A binder to this site on the phage regulatory protein CII (CP76) from Betaproteobacteria has to cover a patch of small, nonpolar helical side chains while finding partners for the acidic groups beside it. Burying nonpolar surface is generally favorable, but taking water away from a carboxylate is costly unless hydrogen bonds or a positive charge replace it. The binder here is an antibody Fv, with residues numbered sequentially along each chain. All structures and outcomes below are computed predictions, and none comes from an assay.

Target sequence: MYQDQFEAIALAIADSGKPFKLVAAHVFPDMKPASAYARLKACCSAAGDQRLSLGHLLMLMQFCERYDPLYFLCDELGLRRPRKREPDDEHEDEAVKLVEVINQAADTMNRAVRAMEQLKVRGGIRAVA

Starting design: VH: QVQLQESGPGLVKPSETLSLTCTVSGFILDPHFDHWVRQAPGKGLEWLGVIILNETTRYNTPFTSRLTISVDTSKNQFSLKLSSVTAADTAVYYCARRINIDRIHWGQGTLVTVSS VL: EIVLTQSPDFQSVTPKEKVTITCRASQSVSKYLHWYQQKPDQSPKLLIKHASTLMSGIPSRFSGSGSGTDFTLTINSLEAEDAATYYCQQTLQLPFTFGQGTKLEIK

Co-folded model of the target and the binder:
Amino acid sequence: MYQDQFEAIALAIADSGKPFKLVAAHVFPDMKPASAYARLKACCSAAGDQRLSLGHLLMLMQFCERYDPLYFLCDELGLRRPRKREPDDEHEDEAVKLVEVINQAADTMNRAVRAMEQLKVRGGIRAVA
Amino acid sequence: QVQLQESGPGLVKPSETLSLTCTVSGFILDPHFDHWVRQAPGKGLEWLGVIILNETTRYNTPFTSRLTISVDTSKNQFSLKLSSVTAADTAVYYCARRINIDRIHWGQGTLVTVSS
Amino acid sequence: EIVLTQSPDFQSVTPKEKVTITCRASQSVSKYLHWYQQKPDQSPKLLIKHASTLMSGIPSRFSGSGSGTDFTLTINSLEAEDAATYYCQQTLQLPFTFGQGTKLEIK
């Protein structure tokens, strides 16, 4: 079980076999390489408020071929971790439903993280992972 | 050429703290995972913990109360402290830097003996 | 915690013979199972990543197979320099774990 979303993202990259700079360039193709690198690194850190969009997260998981952020969301929501679809699988609609769940969970978590960080800035309350 | 070298006392008394430092030589700009692994004499490899991107630590379950991994980026070093040691903590301790699965650099290992 | 169980613990093998080592995970690790070689007084060396991908510079006599819970390392024609202890490792999730090791000796 992942400690938080930042661990899940970092593991997905680290065990992908892809260099970090290459992942950053893939996820942020319109940015200069140094800027893409800095942005992805910031998205791996709880300290700032930079976060991956759902689209960028999807690109990251597709390129890395690791699904740690998806597994983190499933674990947090009490859902079973899905397996990769095989060509002969008869439950294609389940994958679509899972993507919909991921979108909703990601939005909820991003809002919760922002809210906790606002409380942290105002009242000194430690953010909850 | 990236090289890792473990350093620290080879002998530690029971109940004291085992302290090791891994010094990384060579130029590294990339984000990395810094691991500690140990191997008791005649036994297998045991993963101890990691510091992720010089920021977040995770420890193997038996060590969560006793193990601290830290980093000193100005010296290009990362360290291990294991408190309340017993003879069971006698082992060769390895440090490793993983930049990704294709670029893992291991230290040579250092024997630490826990004995009165 | 994901427990990796190797078999056999020890094997004495005649040169040029085929060697098979297995690793069984207590739960699925997908393809995130790796094989290390460790010779006496040396640090571990990564041989195979992601179950079956041979690392650069590793002889083609080494191969890996499997996915999920059951994995195999094969040395197709054993050479004297292959005498070592072999470990599987999973990196699906933290804590990472190693198998207990398989020691190969040359007869």

In the starting model, heavy-chain F33 covers target A10, L11 and A14, and light-chain L94 and F96 also lie against target L11. Heavy-chain R58 forms a salt bridge with target E7, heavy-chain R98 with target D15, and light-chain K31 with target E65. This sequence is the first baseline, meaning the best design so far, on which each new design is built and against which it is judged.

The first design is the mutant heavy-chain E55W/I101L with light-chain H50L; its predicted target binding is greatly diminished. In the baseline, heavy-chain E55 hydrogen bonds to target S45, heavy-chain I101 pairs backbone to backbone with target A14, and light-chain H50 hydrogen bonds to the backbone of target D15. The mutant cannot be placed reliably on the target. Exchanging polar partners for hydrophobic side chains is a plausible cause, though no single mutation can be blamed.

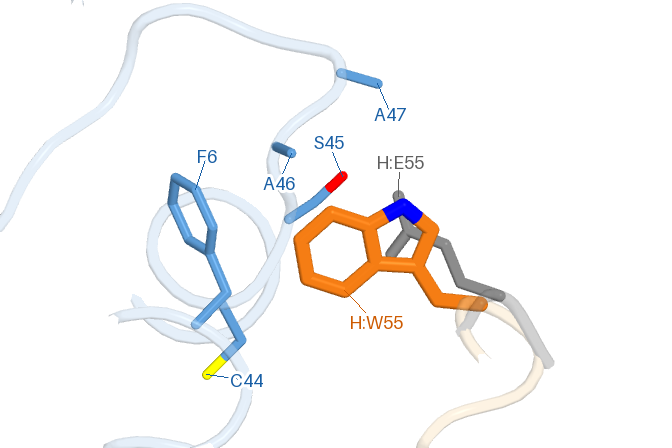
Heavy-chain E55W is laid onto the baseline pose, with the old side chain gray, the new one orange, and target F6, C44, S45, A46 and A47 blue. Each close-up shows one of several predicted models, with close polar atoms joined by dashes; the text goes by what most predictions agree on, which may be fewer bonds.

Assuming the binder acquires heavy-chain L29I/D102I, the complex is predicted to be much less stable. Heavy-chain L29, in CDR-H1, hydrogen bonds to target Y37 through its backbone, while heavy-chain D102, in CDR-H3, only grazes target G17. The variant has no dependable pose, and these modest side-chain roles do not explain so large a loss. A change in loop shape is one possibility.

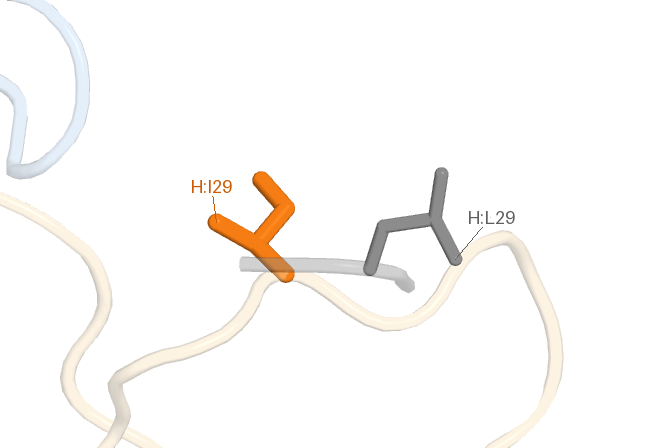
Heavy-chain L29I is laid onto the baseline pose, with no target residue near enough to draw.

The heavy-chain F33W variant is expected to bind the target far less tightly than the baseline. The phenylalanine in CDR-H1 rests on target A10, L11 and A14, and with tryptophan there the model finds no convincing arrangement. Both rings suit a nonpolar patch, so the larger indole may simply fit poorly among the binder residues that surround it in this baseline.

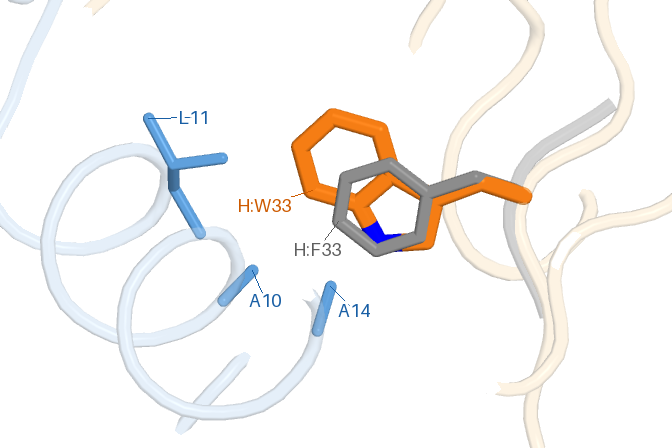
Heavy-chain F33W is shown beside target A10, L11 and A14.

Heavy-chain I52G, when placed in the baseline, favorably shifts predicted binding. The isoleucine in CDR-H2 only brushes target E7 and A10, and the glycine makes no lasting contact. Elsewhere, new hydrogen bonds join the heavy-chain L29 backbone to target K41, heavy-chain D30 to target Y37, and heavy-chain N54 to the backbone of target C44. Heavy-chain P31 leaves target Y37, and heavy-chain E55 leaves target S45. Removing the side chain probably lets the neighboring loops settle differently. This design becomes the baseline.

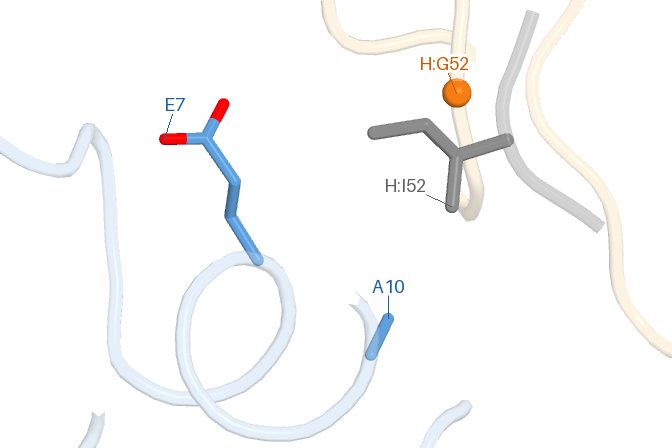
Heavy-chain I52G is shown with target E7 and A10.

With heavy-chain L29D/N100T/D102N, predicted binding weakens sharply. In the baseline, the heavy-chain L29 backbone bonds to target Y37 and K41, and heavy-chain D102 lightly touches target G17. Heavy-chain N100, in CDR-H3, sits against target A14 and G17 and hydrogen bonds to the backbone of target G17 and K18. Asparagine suits such exposed backbone at a helix end, and branched threonine may not reach it. The new contacts are too uncertain to confirm this or to separate the mutations.

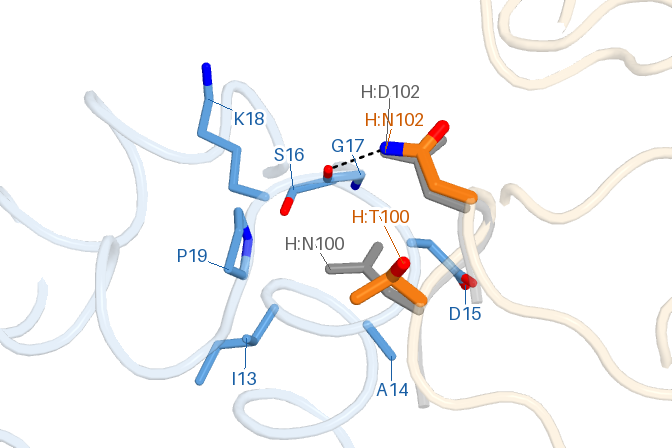
Heavy-chain N100T/D102N is shown along the target stretch from I13 to P19.

The next design is the mutant heavy-chain F33W/R98M with light-chain S30N; its computed target binding is enhanced. Heavy-chain W33 covers target A10 and L11, though not A14 as the phenylalanine does. Heavy-chain M98 gives up the arginine's salt bridge to target D15 and just reaches target A14. Light-chain N30 skims target Y71, where the serine has no persistent contact. Heavy-chain I101 and D102 settle onto target D15 and G17 respectively, heavy-chain N54 trades its contacts with target A46 for a hydrogen bond to target S45, and light-chain L94 leaves target L11.

Since heavy-chain F33W alone is strongly unfavorable in the starting design, its effect appears to depend on context. Methionine at heavy-chain 98 may make room for the indole, but the other changes, including the earlier glycine, could also contribute. All three mutations pass into the new baseline.

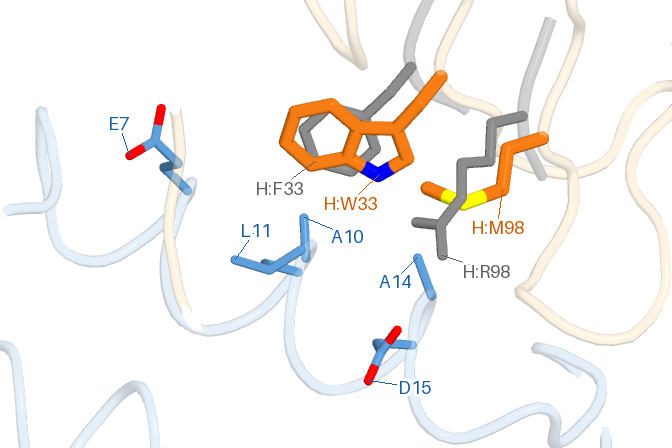
Heavy-chain F33W/R98M is shown facing target E7, A10, L11, A14 and D15.

If the binder acquires heavy-chain R58H/N100M, the modelled complex becomes far less stable. Heavy-chain R58, in CDR-H2, forms a salt bridge with target E7, lies along target Q3 and bonds to the backbone of target M1. Histidine is shorter and mostly neutral, so it is unlikely to do the same work. Methionine may also crowd target A14 and G17, where heavy-chain N100 sits. No trustworthy pose is available to distinguish these explanations.

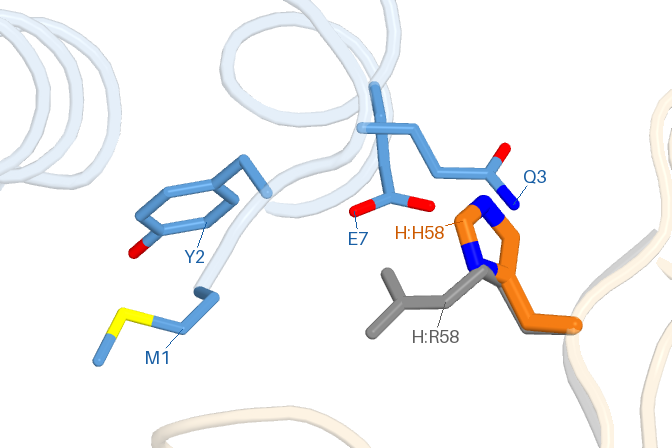
Heavy-chain R58H is overlaid on the baseline pose near target M1, Y2, Q3 and E7.

The heavy-chain T57E/M98L/D102K variant should, by prediction, bind much less tightly than the baseline. Before mutation, heavy-chain T57 bonds to target Q3 through its backbone, heavy-chain M98 grazes target A14, and heavy-chain D102 rests on target G17. Afterward, the binding geometry is unresolved. The charge reversal near target K18 could be repulsive, and branched leucine could fit less easily than flexible methionine, but neither effect is isolated.

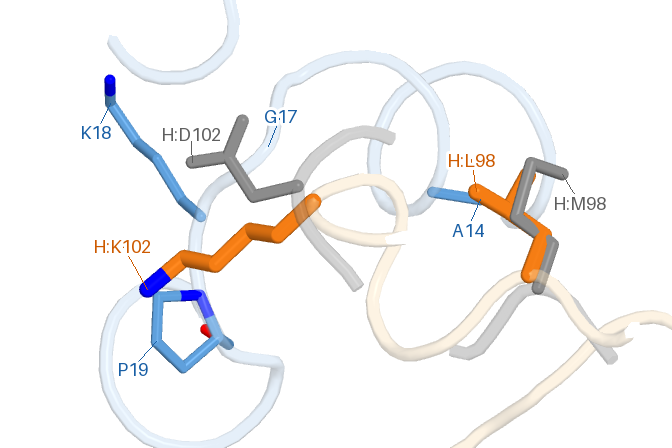
Heavy-chain M98L/D102K is overlaid on the baseline pose beside target A14, G17, K18 and P19.

Heavy-chain N100Q and light-chain Q93Y, when placed in the baseline, shift predicted binding very unfavorably. Heavy-chain N100 fits against target A14 and G17, while light-chain Q93, in CDR-L3, makes only glancing contact with target M1, L11 and R81. Both replacements are larger, and the variant takes up no well-defined position. Glutamine keeps the amide, so any harm from that mutation probably comes from its extra length.

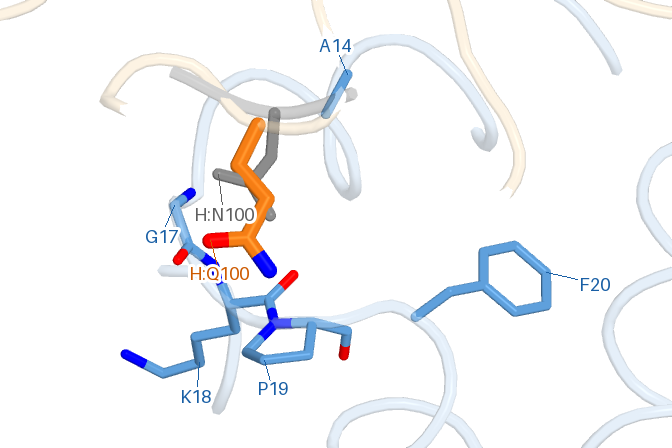
Heavy-chain N100Q is laid onto the baseline pose among target A14, G17, K18, P19 and F20.

With heavy-chain P31K/L53Y and light-chain T91Y, computed binding weakens greatly. Heavy-chain P31 lies against target F20, and heavy-chain L53 against target C44. Light-chain T91 hydrogen bonds to target D15 and, through its backbone, to target R66. Tyrosine carries its hydroxyl much farther out than threonine and would probably miss that aspartate. The heavy-chain mutations add charge and bulk at nonpolar contacts, and without a reliable pose any of these could be responsible.

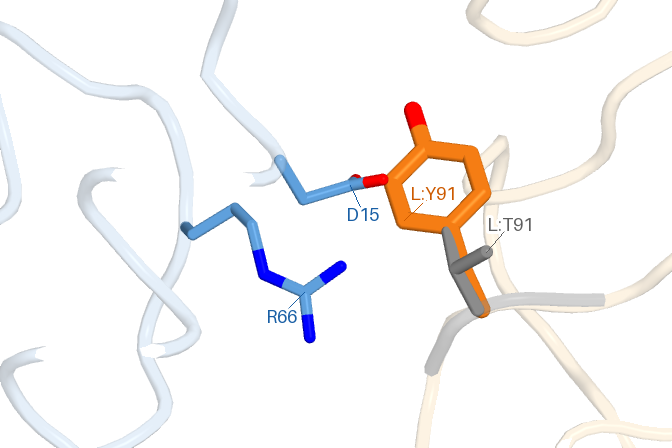
Light-chain T91Y is overlaid on the baseline pose next to target D15 and R66.

For the mutant heavy-chain P31F, predicted target binding is diminished. The phenylalanine keeps the proline's contact with target F20, extends to target K41 and C44, and makes a backbone hydrogen bond to target Y37. Heavy-chain L53 also reaches target K41. However, heavy-chain D30 loses its bond to target Y37, heavy-chain W33 exchanges target L11 for A14, and heavy-chain N54 no longer rests on target S45. The added contacts apparently do not repay the disturbance to neighbors or the loss of proline's rigidity, and the baseline stands.

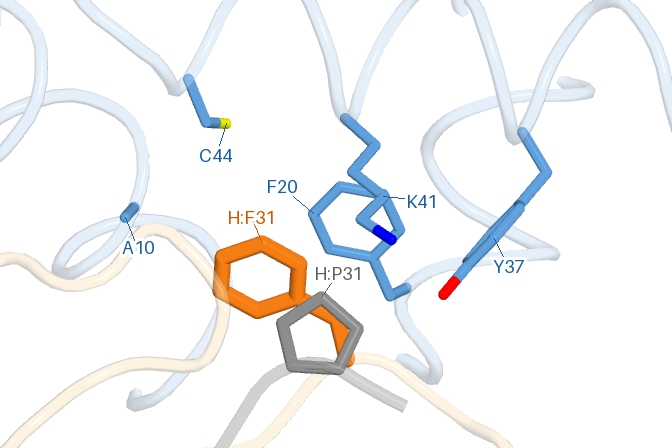
Heavy-chain P31F is shown with target A10, F20, Y37, K41 and C44.

Assuming the binder acquires heavy-chain G52I/L53I, the complex is predicted to be more stable. Heavy-chain 52 returns to its starting isoleucine, which here, like the glycine, has no sustained target contact. Heavy-chain I53 gives up the leucine's contact with target C44 and lightly touches target A10. Meanwhile heavy-chain W33 spreads over target A14 as well as A10 and L11. The benefit may therefore be indirect, with the isoleucine pair helping to seat the indole, which would make the preference at heavy-chain 52 depend on its neighbors. Both mutations join the baseline.

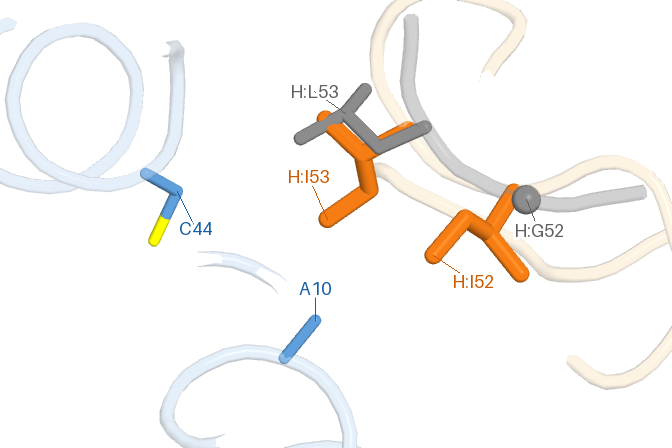
Heavy-chain G52I/L53I is shown near target A10 and C44.

The variant with heavy-chain N100S and light-chain K31N/H50N is expected to bind far less tightly than the baseline. Light-chain K31 pairs with target E65, light-chain H50 hydrogen bonds to the backbone and side chain of target D15, and heavy-chain N100 rests on target A14 and G17. The replacements yield no credible pose. Neutral asparagine cannot keep the salt bridge, and the smaller side chains at the other positions may fall short of their partners.

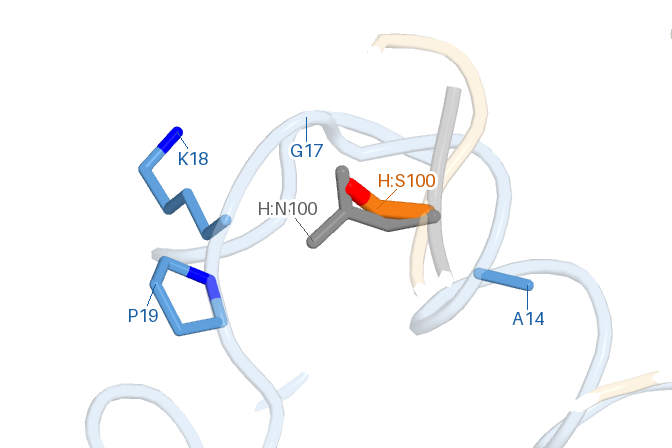
Heavy-chain N100S is shown beside target A14, G17, K18 and P19.

Heavy-chain N54M and light-chain L92F, when placed in the baseline, leave predicted binding about where it is. Heavy-chain M54 loses the asparagine's faint contact with target C44. Light-chain F92 retains the backbone hydrogen bond to target R66 and lays its ring against target Y71. The heavy-chain L29 backbone also bonds to target K41, and heavy-chain D30 meets target F20. Both positions may be tolerant, or the effects may cancel. Neither mutation is carried forward.

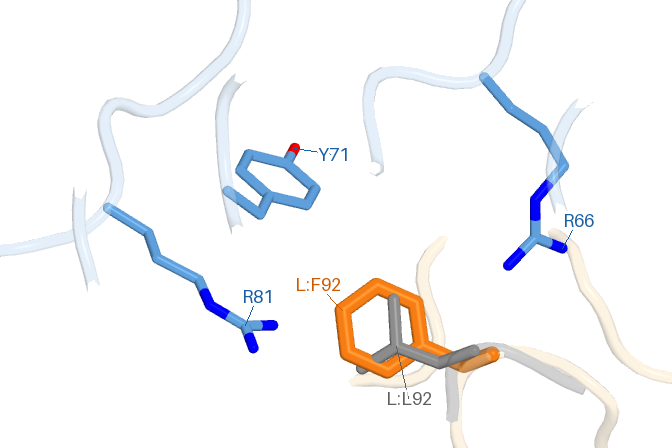
Light-chain L92F is shown with target R66, Y71 and R81.

With heavy-chain W33E, modelled binding weakens severely. The tryptophan covers target A10, L11 and A14, whereas the glutamate variant cannot be positioned with any certainty. The likely reason is that a broad nonpolar face gives way to a carboxylate, which has no partner on this patch and would sit near the like charges of target E7 and D15.

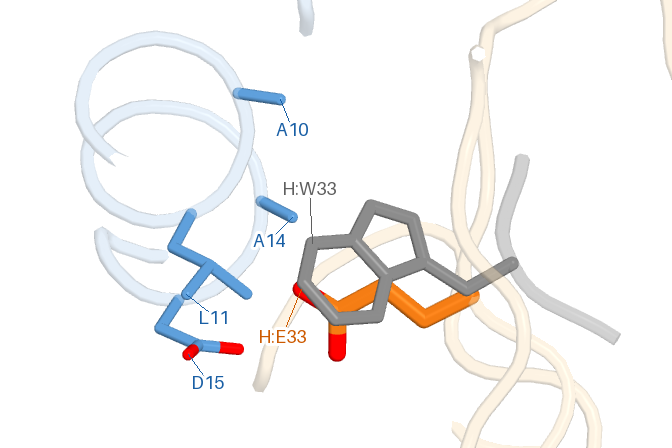
Heavy-chain W33E is shown facing target A10, L11, A14 and D15.

The best design of the series differs from the start by heavy-chain F33W/L53I/R98M and light-chain S30N, and it is predicted to bind far better than the starting design.

Final design: VH: QVQLQESGPGLVKPSETLSLTCTVSGFILDPHWDHWVRQAPGKGLEWLGVIIINETTRYNTPFTSRLTISVDTSKNQFSLKLSSVTAADTAVYYCARMINIDRIHWGQGTLVTVSS VL: EIVLTQSPDFQSVTPKEKVTITCRASQSVNKYLHWYQQKPDQSPKLLIKHASTLMSGIPSRFSGSGSGTDFTLTINSLEAEDAATYYCQQTLQLPFTFGQGTKLEIK

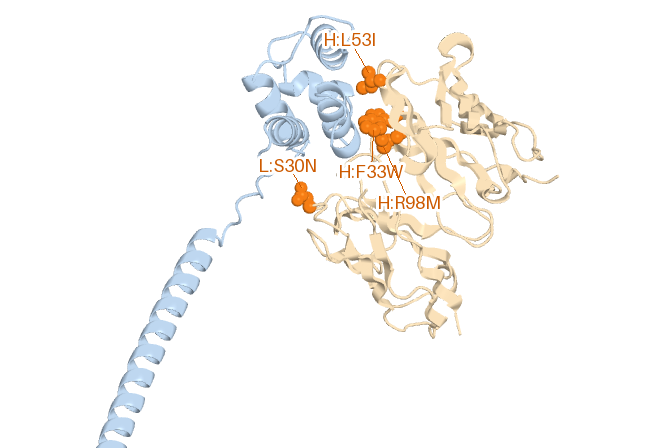
The whole final complex is shown with the target pale blue, the binder pale orange, and the side chains that differ from the start as orange spheres.

The predictions favor an aromatic side chain at heavy-chain 33, spread across target A10, L11 and A14. Tryptophan serves in the company of heavy-chain M98 and light-chain N30, and best with isoleucines at heavy-chain 52 and 53, so these positions are better chosen together. Beside this patch, proline is preferred to phenylalanine at heavy-chain 31, against target F20.

Around the nonpolar center, the favored design supplies partners for the acids: a long cation at heavy-chain 58 for target E7, a lysine at light-chain 31 for target E65, and hydrogen bonds from light-chain H34, H50 and T91 for target D15, which then appears not to need a salt bridge. In CDR-H3 it keeps the compact polar residues heavy-chain N100 and D102 against target G17, with the heavy-chain I101 backbone bonded to target A14. Support for these polar positions comes from modelled contacts and combined mutations, so their individual weights are uncertain. The predictions argue against putting a negative charge on the nonpolar patch, stripping polar partners from the rim, resizing heavy-chain N100, and adding bulk merely to gain contacts.